# Fitting a nanobody to a SnoaL-like protein

The target is a SnoaL-like domain-containing protein, possibly just one domain of it. The site is a largely nonpolar patch of helix and neighbouring strands.

Target sequence: MTTDNKNIVQGALTALVATGDVDALASLLSDDFVHHRPDATSKTKAEWLAAVGAALVPLGGMQVEIQHVLADGDHVVMHSKRRLPGAGPEIAVVDIWRLDEGLIAEAWEIIEPVTQAAANLTWWESADH

Starting nanobody: QVQLAESGGGLVQPGGSLRLSCSASGGSLRIFSMGWYRQAPGKQRELVASILDFRGVKTNYADSVKGRFTISRDNVEKRVYLEMNNLKPEDTAVYYCNAVVVLNRYWGQGTQVTVSS

Co-folded model of the target and the binder:
């Protein structure tokens, strides 16, 4: 099951990129799919697919290095580093996918620009070493 | 990451046949999609054929090659093949192997196919 879920997620994203067609991705999403952002905003299936479709051209040529693909139960976690095209930033991305009966039902995406990583550590670092 | 190497191109007469091969190396993730594109002089690169799933069941062909070309893959050897039959002068192009792993697309360096008498 967990190996199947990793394959479903990777296959869905591959099909999107290989075809350039959001319908390839749409067929693998549940009807009540929701995409969550860290600011508590979300997109419905239709809203998210529209955003993905709009992004296919301007993000063409984005370079992705997959660091980890992990699965436990119904969830798949994909950790990647990406370089956006043009003068766009390098970003670290964590995508969390929840599957239900072989369809992707929910997603959470966390994006951190690499240039801001040091500033984000001020909560964590102790002074005076 | 993934490196692709094509072979099997060459010069052939109209009506002839060629078999292209592409080997993939590197990378740790399963390659779900592999395929072939071509680019003739002065034209844009176009899809020829692709396999969209790991098991090789979902295939896509350009209309101009349907019934003449067959794509297949060997997951053990990490290869994709293009069997080209009944070749026509308009099939002359550089043929590029292509692979997609999740969000990233990879290309080979290309192999020339020339169809002329």
């Amino acid at each position: 099951m967990t190996t199947d879920n990793k394959n479903i997620v990777q296959g869905a994203l591959t099909a999107l990129v290989a075809t350039g067609d959001v319908d390839a991705l749409a067929s693998l999403l549940s009807d009540d799919f929701v995409h969550h952002r860290p600011d508590a905003t979300s997109k419905t299936k239709a809203e998210w697919l529209a955003a993905v479709g709009a992004a296919l051209v301007p993000l063409g040529g984005m370079q992705v290095e997959i660091q980890h693909v992990l699965a436990d139960g119904d969830h798949v976690v994909m950790h990647s580093k990406r370089r956006l095209p043009g003068a766009g930033p390098e970003i670290a991305v964590v995508d969390i996918w929840r599957l239900d009966e072989g369809l992707i039902a929910e997603a959470w995406e966390i994006i951190e620009p690499v240039t801001q990583a040091a500033a984000n550590l001020t909560w964590w670092e102790s002074a005076d070493h | 990451q993934v490196q692709l190497a094509e072979s099997g191109g060459g010069l052939v007469q109209p009506g002839g046949s060629l078999r292209l091969s592409c080997s993939a190396s590197g990378g740790s993730l399963r390659i779900f999609s592999m395929g072939w594109y071509r680019q003739a002089p002065g034209k844009q690169r176009e899809l020829v054929a692709s396999i969209l799933d790991f098991r090789g069941v979902k295939t896509n062909y350009a209309d101009s090659v349907k019934g003449r070309f067959t794509i297949s893959r060997d997951n053990v050897e990490k290869r994709v093949y293009l069997e080209m039959n009944n070749l026509k002068p308009e099939d002359t192009a550089v043929y590029y192997c292509n692979a997609v792993v999740v969000l990233n697309r990879y290309w080979g360096q290309g192999t020339q196919v020339t169809v002329s008498s």

Numbering runs sequentially along each chain, not by an antibody scheme. All structures and effects are computed predictions, and none has been confirmed by experiment. Each step substitutes nanobody residues in the baseline, the best design so far.

## Step 1: Leu103Val

Problem: Leu103, in CDR3, packs against target Leu13 and Val64. Does the Leu103Val variant bind more tightly than the baseline?

Solution: No, it is predicted to bind far less tightly, and no reliable pose emerges. Valine, shorter and branched nearer the backbone, may fit this spot poorly.

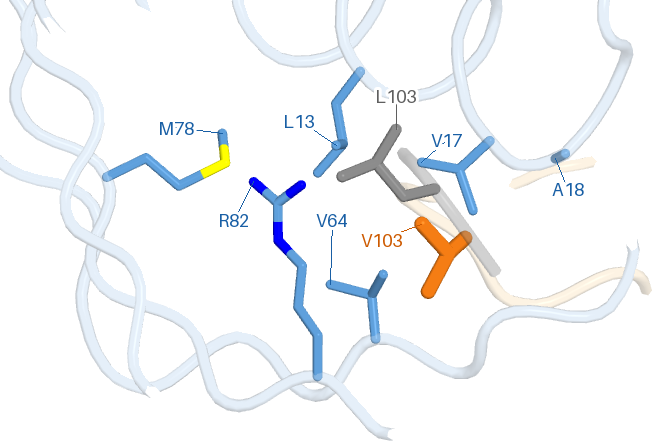
Leu103Val near target Leu13 and Val64, with the old side chain gray, the new one orange and target residues blue. Dashes in these pictures mark polar contacts in a single prediction; the text counts only contacts that most of the models share.

## Step 2: Val101Asn

Problem: Val101, in CDR3, only grazes target Thr14. What is the verdict on Val101Asn?

Solution: Unfavourable, with much weaker predicted binding and an uncertain placement. So slight a contact cannot explain this; valine may support the loop's shape.

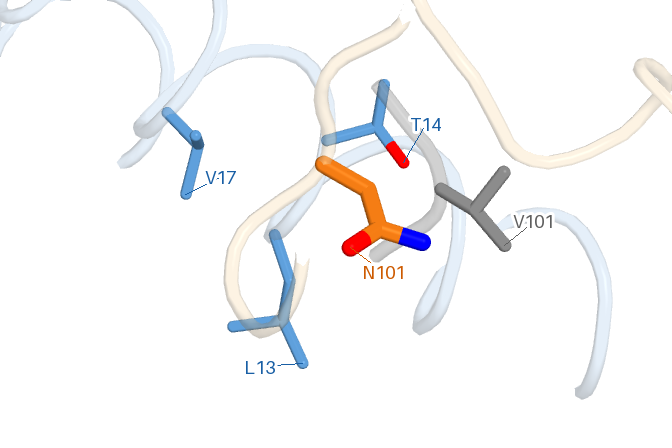
Val101Asn, overlaid on the baseline pose, near target Leu13, Thr14 and Val17.

## Step 3: Tyr106Trp

Problem: Tyr106, in CDR3, brushes target Val64. Characterise the outcome of Tyr106Trp.

Solution: Predicted binding is severely impaired, with no dependable pose. The contacts offer no explanation, though the larger ring might crowd the loop.

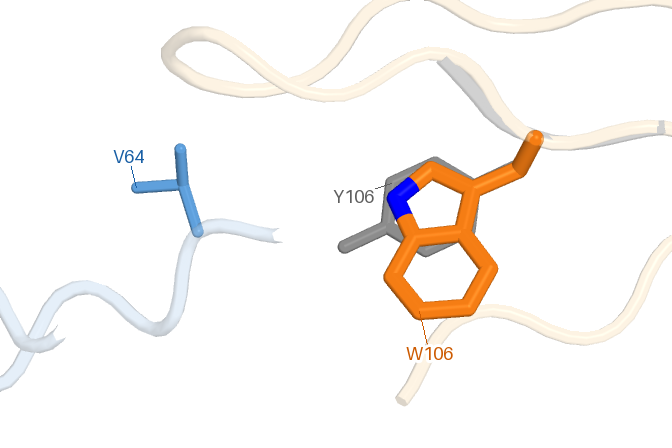
Tyr106Trp, overlaid on the baseline pose, near target Val64.

## Step 4: Arg55Leu and Arg105Gln

Problem: Arg55, in CDR2, has no steady target contact, while Arg105, in CDR3, hydrogen-bonds to the backbone of target Val17 and Ala18. Is binding preserved with Arg55Leu and Arg105Gln?

Solution: Preserved and greatly improved, the model predicts, so both enter the baseline. Leu55 packs against target Leu28, and Gln105 trades the hydrogen bonds for packing on Val17. Binder Phe54 gains target Ile8 and Gly11, binder Leu52 shifts from target Thr19 to Ala15, and binder Arg30 loses its hydrogen bond to target Asn7. Better nonpolar packing by CDR2 is a plausible cause, but this step cannot separate the substitutions.

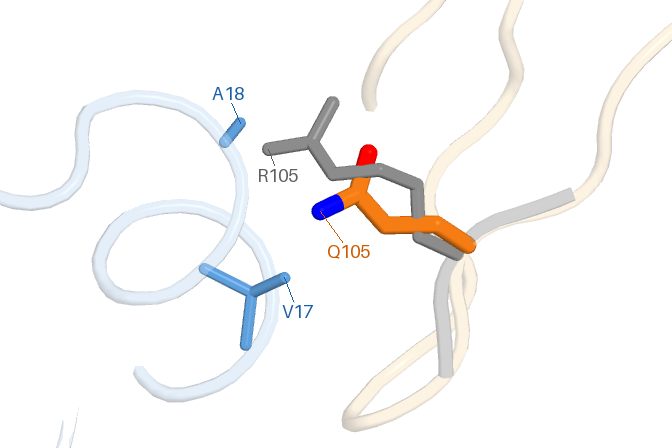
Arg105Gln beside target Val17 and Ala18.

## Step 5: Leu52Ala and Phe54Ala

Problem: In CDR2, Leu52 touches target Ala15, and Phe54 covers target Ile8, Gly11, Ala12 and Leu28. Do Leu52Ala and Phe54Ala together leave binding better or worse?

Solution: Far worse, by prediction, and the pose becomes uncertain. Two methyl groups probably cannot replace so much nonpolar surface, though each substitution's share is unknown.

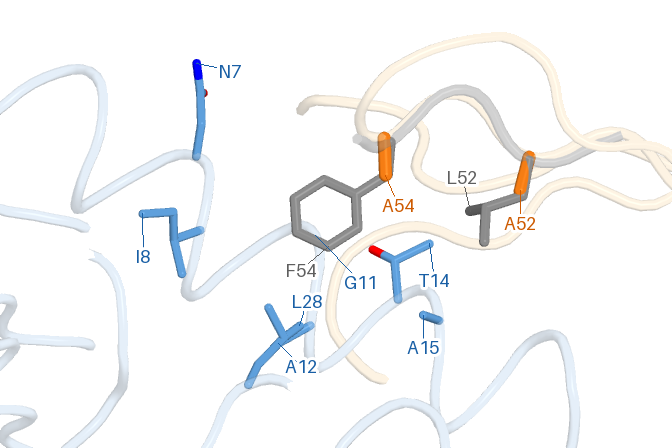
Leu52Ala and Phe54Ala, overlaid on the baseline pose, near target Ile8, Gly11, Ala15 and Leu28.

## Step 6: Phe54Lys

Problem: Phe54 lies across that same patch around target Gly11. Suppose Phe54Lys alone were introduced. What would happen?

Solution: Binding is expected to weaken sharply, with no reliable pose. A flexible, charged chain seems a poor replacement for a flat ring on nonpolar surface.

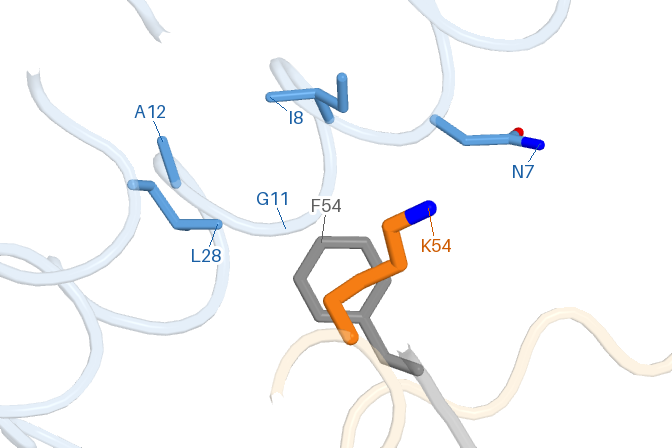
Phe54Lys near target Ile8, Gly11, Ala12 and Leu28.

## Step 7: Phe54Ile and Val100Thr

Problem: Phe54 has the same contacts, and Val100, in CDR3, packs against target Thr14, Val17 and Ala18. Do Phe54Ile and Val100Thr tighten binding?

Solution: No, predicted binding is much looser. Ile54 keeps target Gly11 and Leu28 and adds Ala15, but loses Ile8 and Ala12. Thr100 retains valine's partners while bringing a hydroxyl into mostly nonpolar surroundings. Either change could be costly.

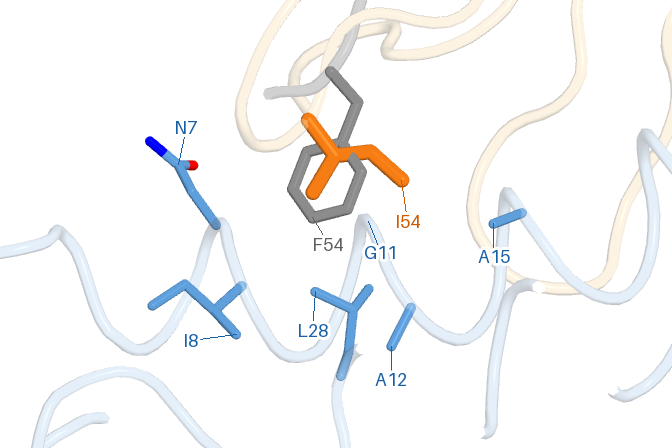
Phe54Ile near target Ile8, Gly11, Ala12, Ala15 and Leu28.

## Step 8: Ser33Tyr

Problem: Ser33, in CDR1, scarcely reaches target Thr14 and Ala18. What is the verdict on Ser33Tyr?

Solution: Favourable: predicted binding improves, and Tyr33 joins the baseline. It packs against target Ala18, although binder Leu52 loses target Ala15. The ring probably spans a gap that serine leaves open.

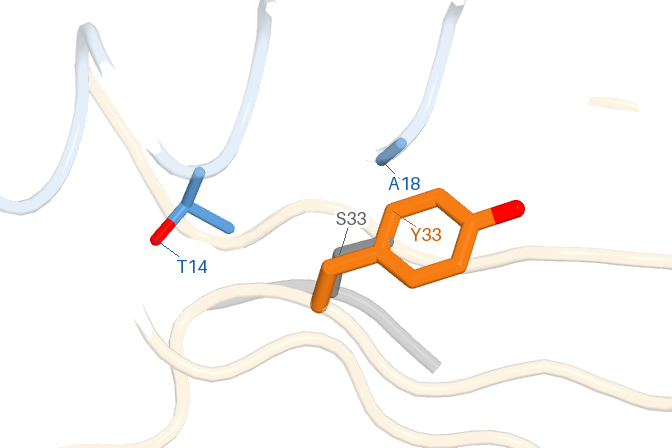
Ser33Tyr beside target Thr14 and Ala18.

## Step 9: Phe32Asn

Problem: Phe32, in CDR1, rests on target Asn7, Gln10, Gly11 and Thr14. Characterise the outcome of Phe32Asn.

Solution: Predicted binding is impaired. Asn32 merely grazes target Thr14, suggesting that it is too small to cover this face of the helix.

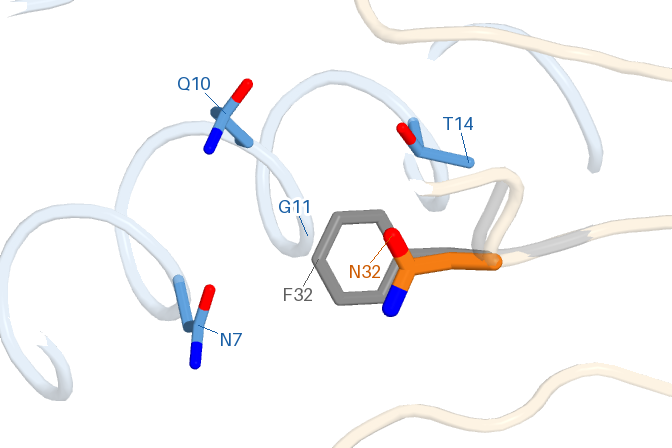
Phe32Asn near target Asn7, Gln10, Gly11 and Thr14.

## Step 10: Gln105Arg

Problem: Gln105 packs against target Val17. Is binding preserved when Gln105Arg restores the original residue?

Solution: Preserved and improved in the model, so Arg105 is carried forward. Its hydrogen bonds to the backbone of target Val17 and Ala18 return, while binder Val102 loses target Met78. Arginine's long reach and multiple donors likely suit exposed carbonyls here. This also points to Leu55 as the source of the gain in step 4.

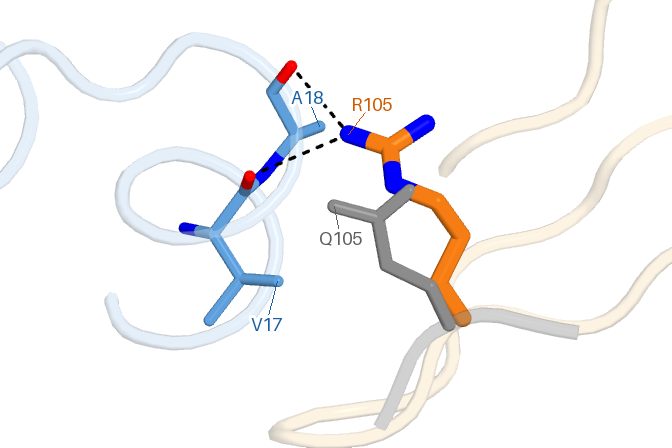
Gln105Arg beside target Val17 and Ala18.

## Step 11: Leu103Ala

Problem: Leu103 now packs only against target Val64. Does Leu103Ala leave binding better or worse?

Solution: Worse, by prediction. Ala103 still touches target Val64, and binder Leu52 regains target Ala15, so the contacts do not explain the decline. Alanine may simply bury less surface.

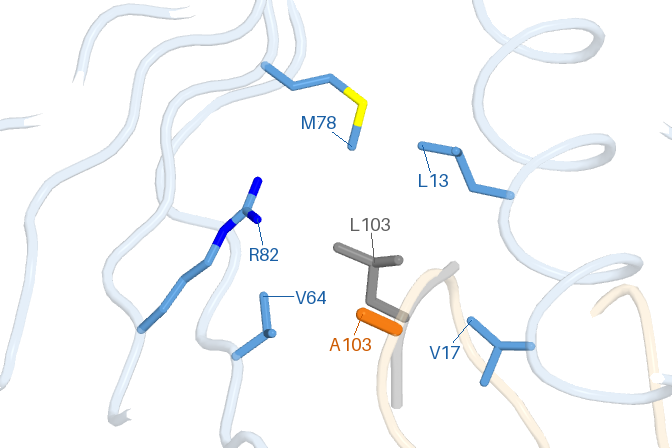
Leu103Ala near target Leu13, Val64 and Met78.

## Step 12: Tyr33Ala and Arg105Thr

Problem: Tyr33 packs against target Ala18, and Arg105 bonds to the backbone of target Val17 and Ala18. What would Tyr33Ala with Arg105Thr do?

Solution: Predicted binding would fall steeply, and the model finds no convincing placement. Both replacements are probably too short to keep those contacts, but their effects cannot be separated.

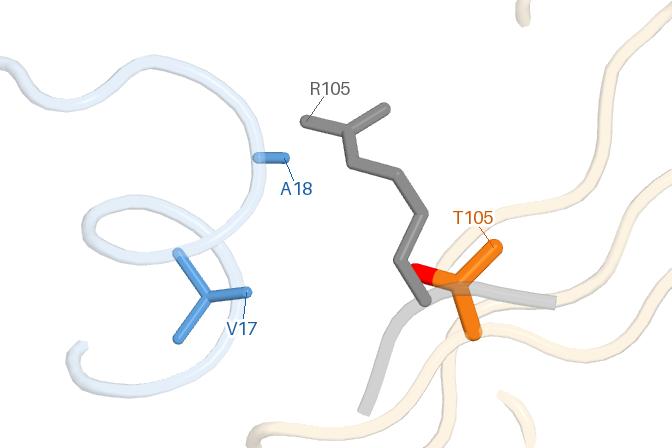
Arg105Thr beside target Val17 and Ala18.

## Step 13: Phe54Tyr and Leu103Pro

Problem: Phe54 covers target Ile8, Gly11, Ala12 and Leu28, and Leu103 meets target Val64. Does the variant with Phe54Tyr and Leu103Pro bind more tightly?

Solution: No, it is predicted to bind far less tightly, without a trustworthy pose. The hydroxyl might disturb a nonpolar contact, or proline might distort CDR3; neither is tested alone.

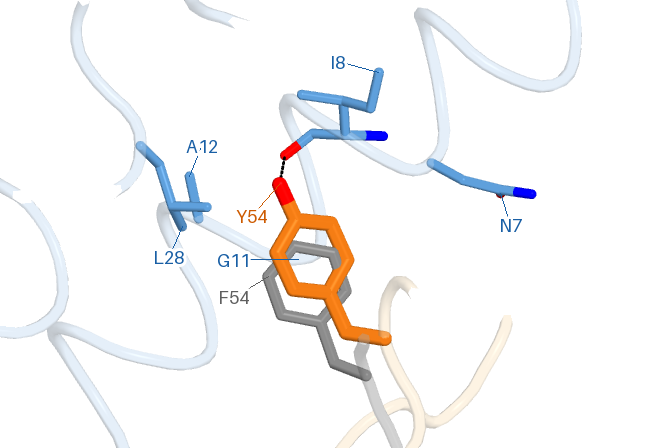
Phe54Tyr near target Ile8, Gly11, Ala12 and Leu28.

## Step 14: Arg30Tyr

Problem: Arg30, in CDR1, now only brushes target Asn7. What is the verdict on Arg30Tyr?

Solution: Neutral. Predicted binding is about the same, and the baseline keeps Arg30. Tyr30 makes no steady contact, while binder Val102 regains target Met78. Position 30 appears peripheral.

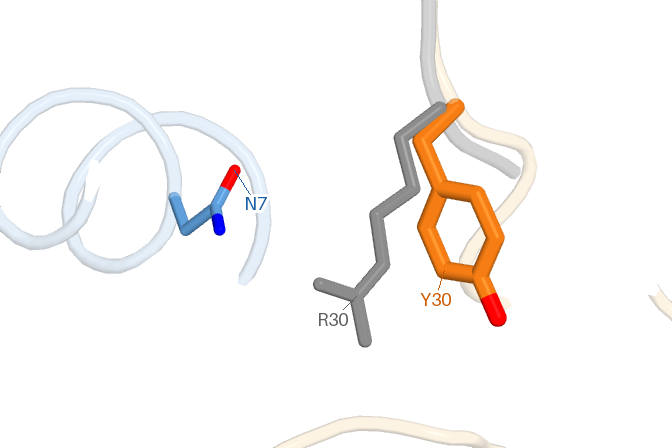
Arg30Tyr near target Asn7.

## Step 15: Leu103His

Problem: Leu103 sits against target Val64. Characterise the outcome of Leu103His.

Solution: Predicted binding is impaired, even though His103 keeps that contact and binder Leu52 and Val102 regain target Ala15 and Met78, respectively. Given the valine and alanine results, this spot seems to prefer leucine's combination of length, shape and nonpolar character.

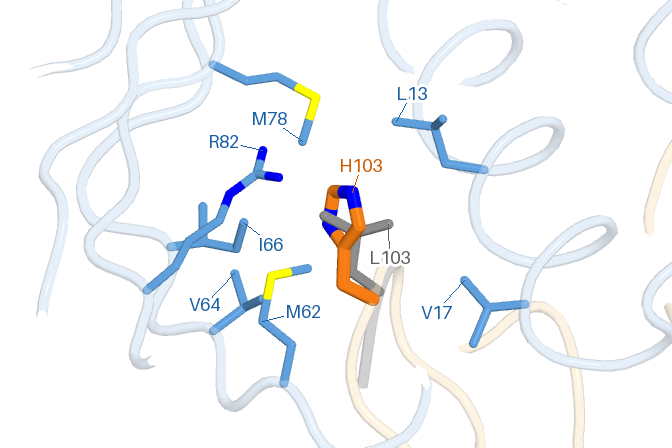
Leu103His near target Leu13, Val64, Ile66 and Met78.

## Step 16: Phe32His

Problem: Phe32 lies on target Asn7, Gln10, Gly11 and Thr14. Is binding preserved with Phe32His?

Solution: Yes, predicted binding is essentially preserved, and the baseline retains Phe32. His32 packs against target Gln10, Gly11 and Thr14, and both it and binder Arg30 hydrogen-bond to target Asn7. Compared with asparagine, this suggests that a flat ring matters more here than low polarity.

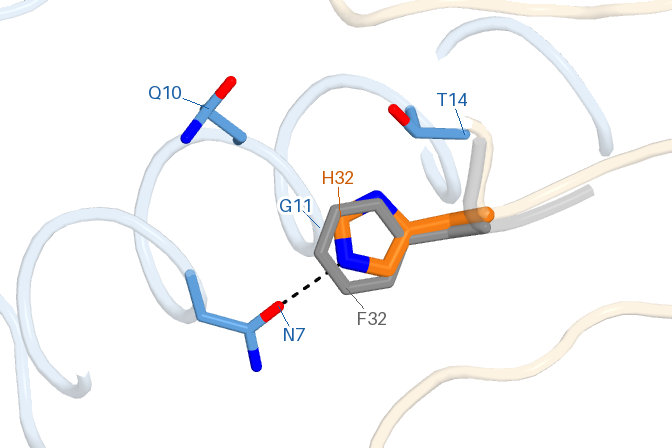
Phe32His near target Asn7, Gln10, Gly11 and Thr14.

## What this target wants

The best design, from step 10, differs from the start by Ser33Tyr and Arg55Leu. It has a confidently modelled interface and far better predicted binding.

Final nanobody: QVQLAESGGGLVQPGGSLRLSCSASGGSLRIFYMGWYRQAPGKQRELVASILDFLGVKTNYADSVKGRFTISRDNVEKRVYLEMNNLKPEDTAVYYCNAVVVLNRYWGQGTQVTVSS

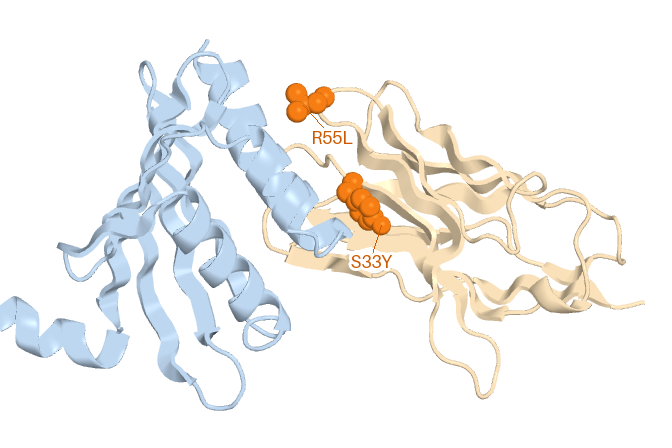
The final complex, with the target pale blue, the nanobody pale orange and side chains that differ from the start as orange spheres.

In CDR1 and CDR2, the predictions favour rings laid against the target's helix: phenylalanine or histidine at binder position 32 over target Gln10 to Thr14, tyrosine at 33 on target Ala18, and phenylalanine at 54 over target Ile8, Gly11 and Ala12. Leucine at 55 extends the nonpolar contact to target Leu28.

In CDR3, they favour leucine at 103 against target Val64 and arginine at 105 for the backbone of target Val17 and Ala18. Binder Val100 adds packing around target Val17, while Val102 and Asn104 hydrogen-bond to target Thr14 and the Val64 backbone, respectively; none of these three is varied alone.

The predictions argue against lysine at 54, asparagine at 32, and valine, alanine or histidine at 103. They also disfavour Val101Asn and Tyr106Trp, a reminder that a residue with little target contact is not necessarily free to change.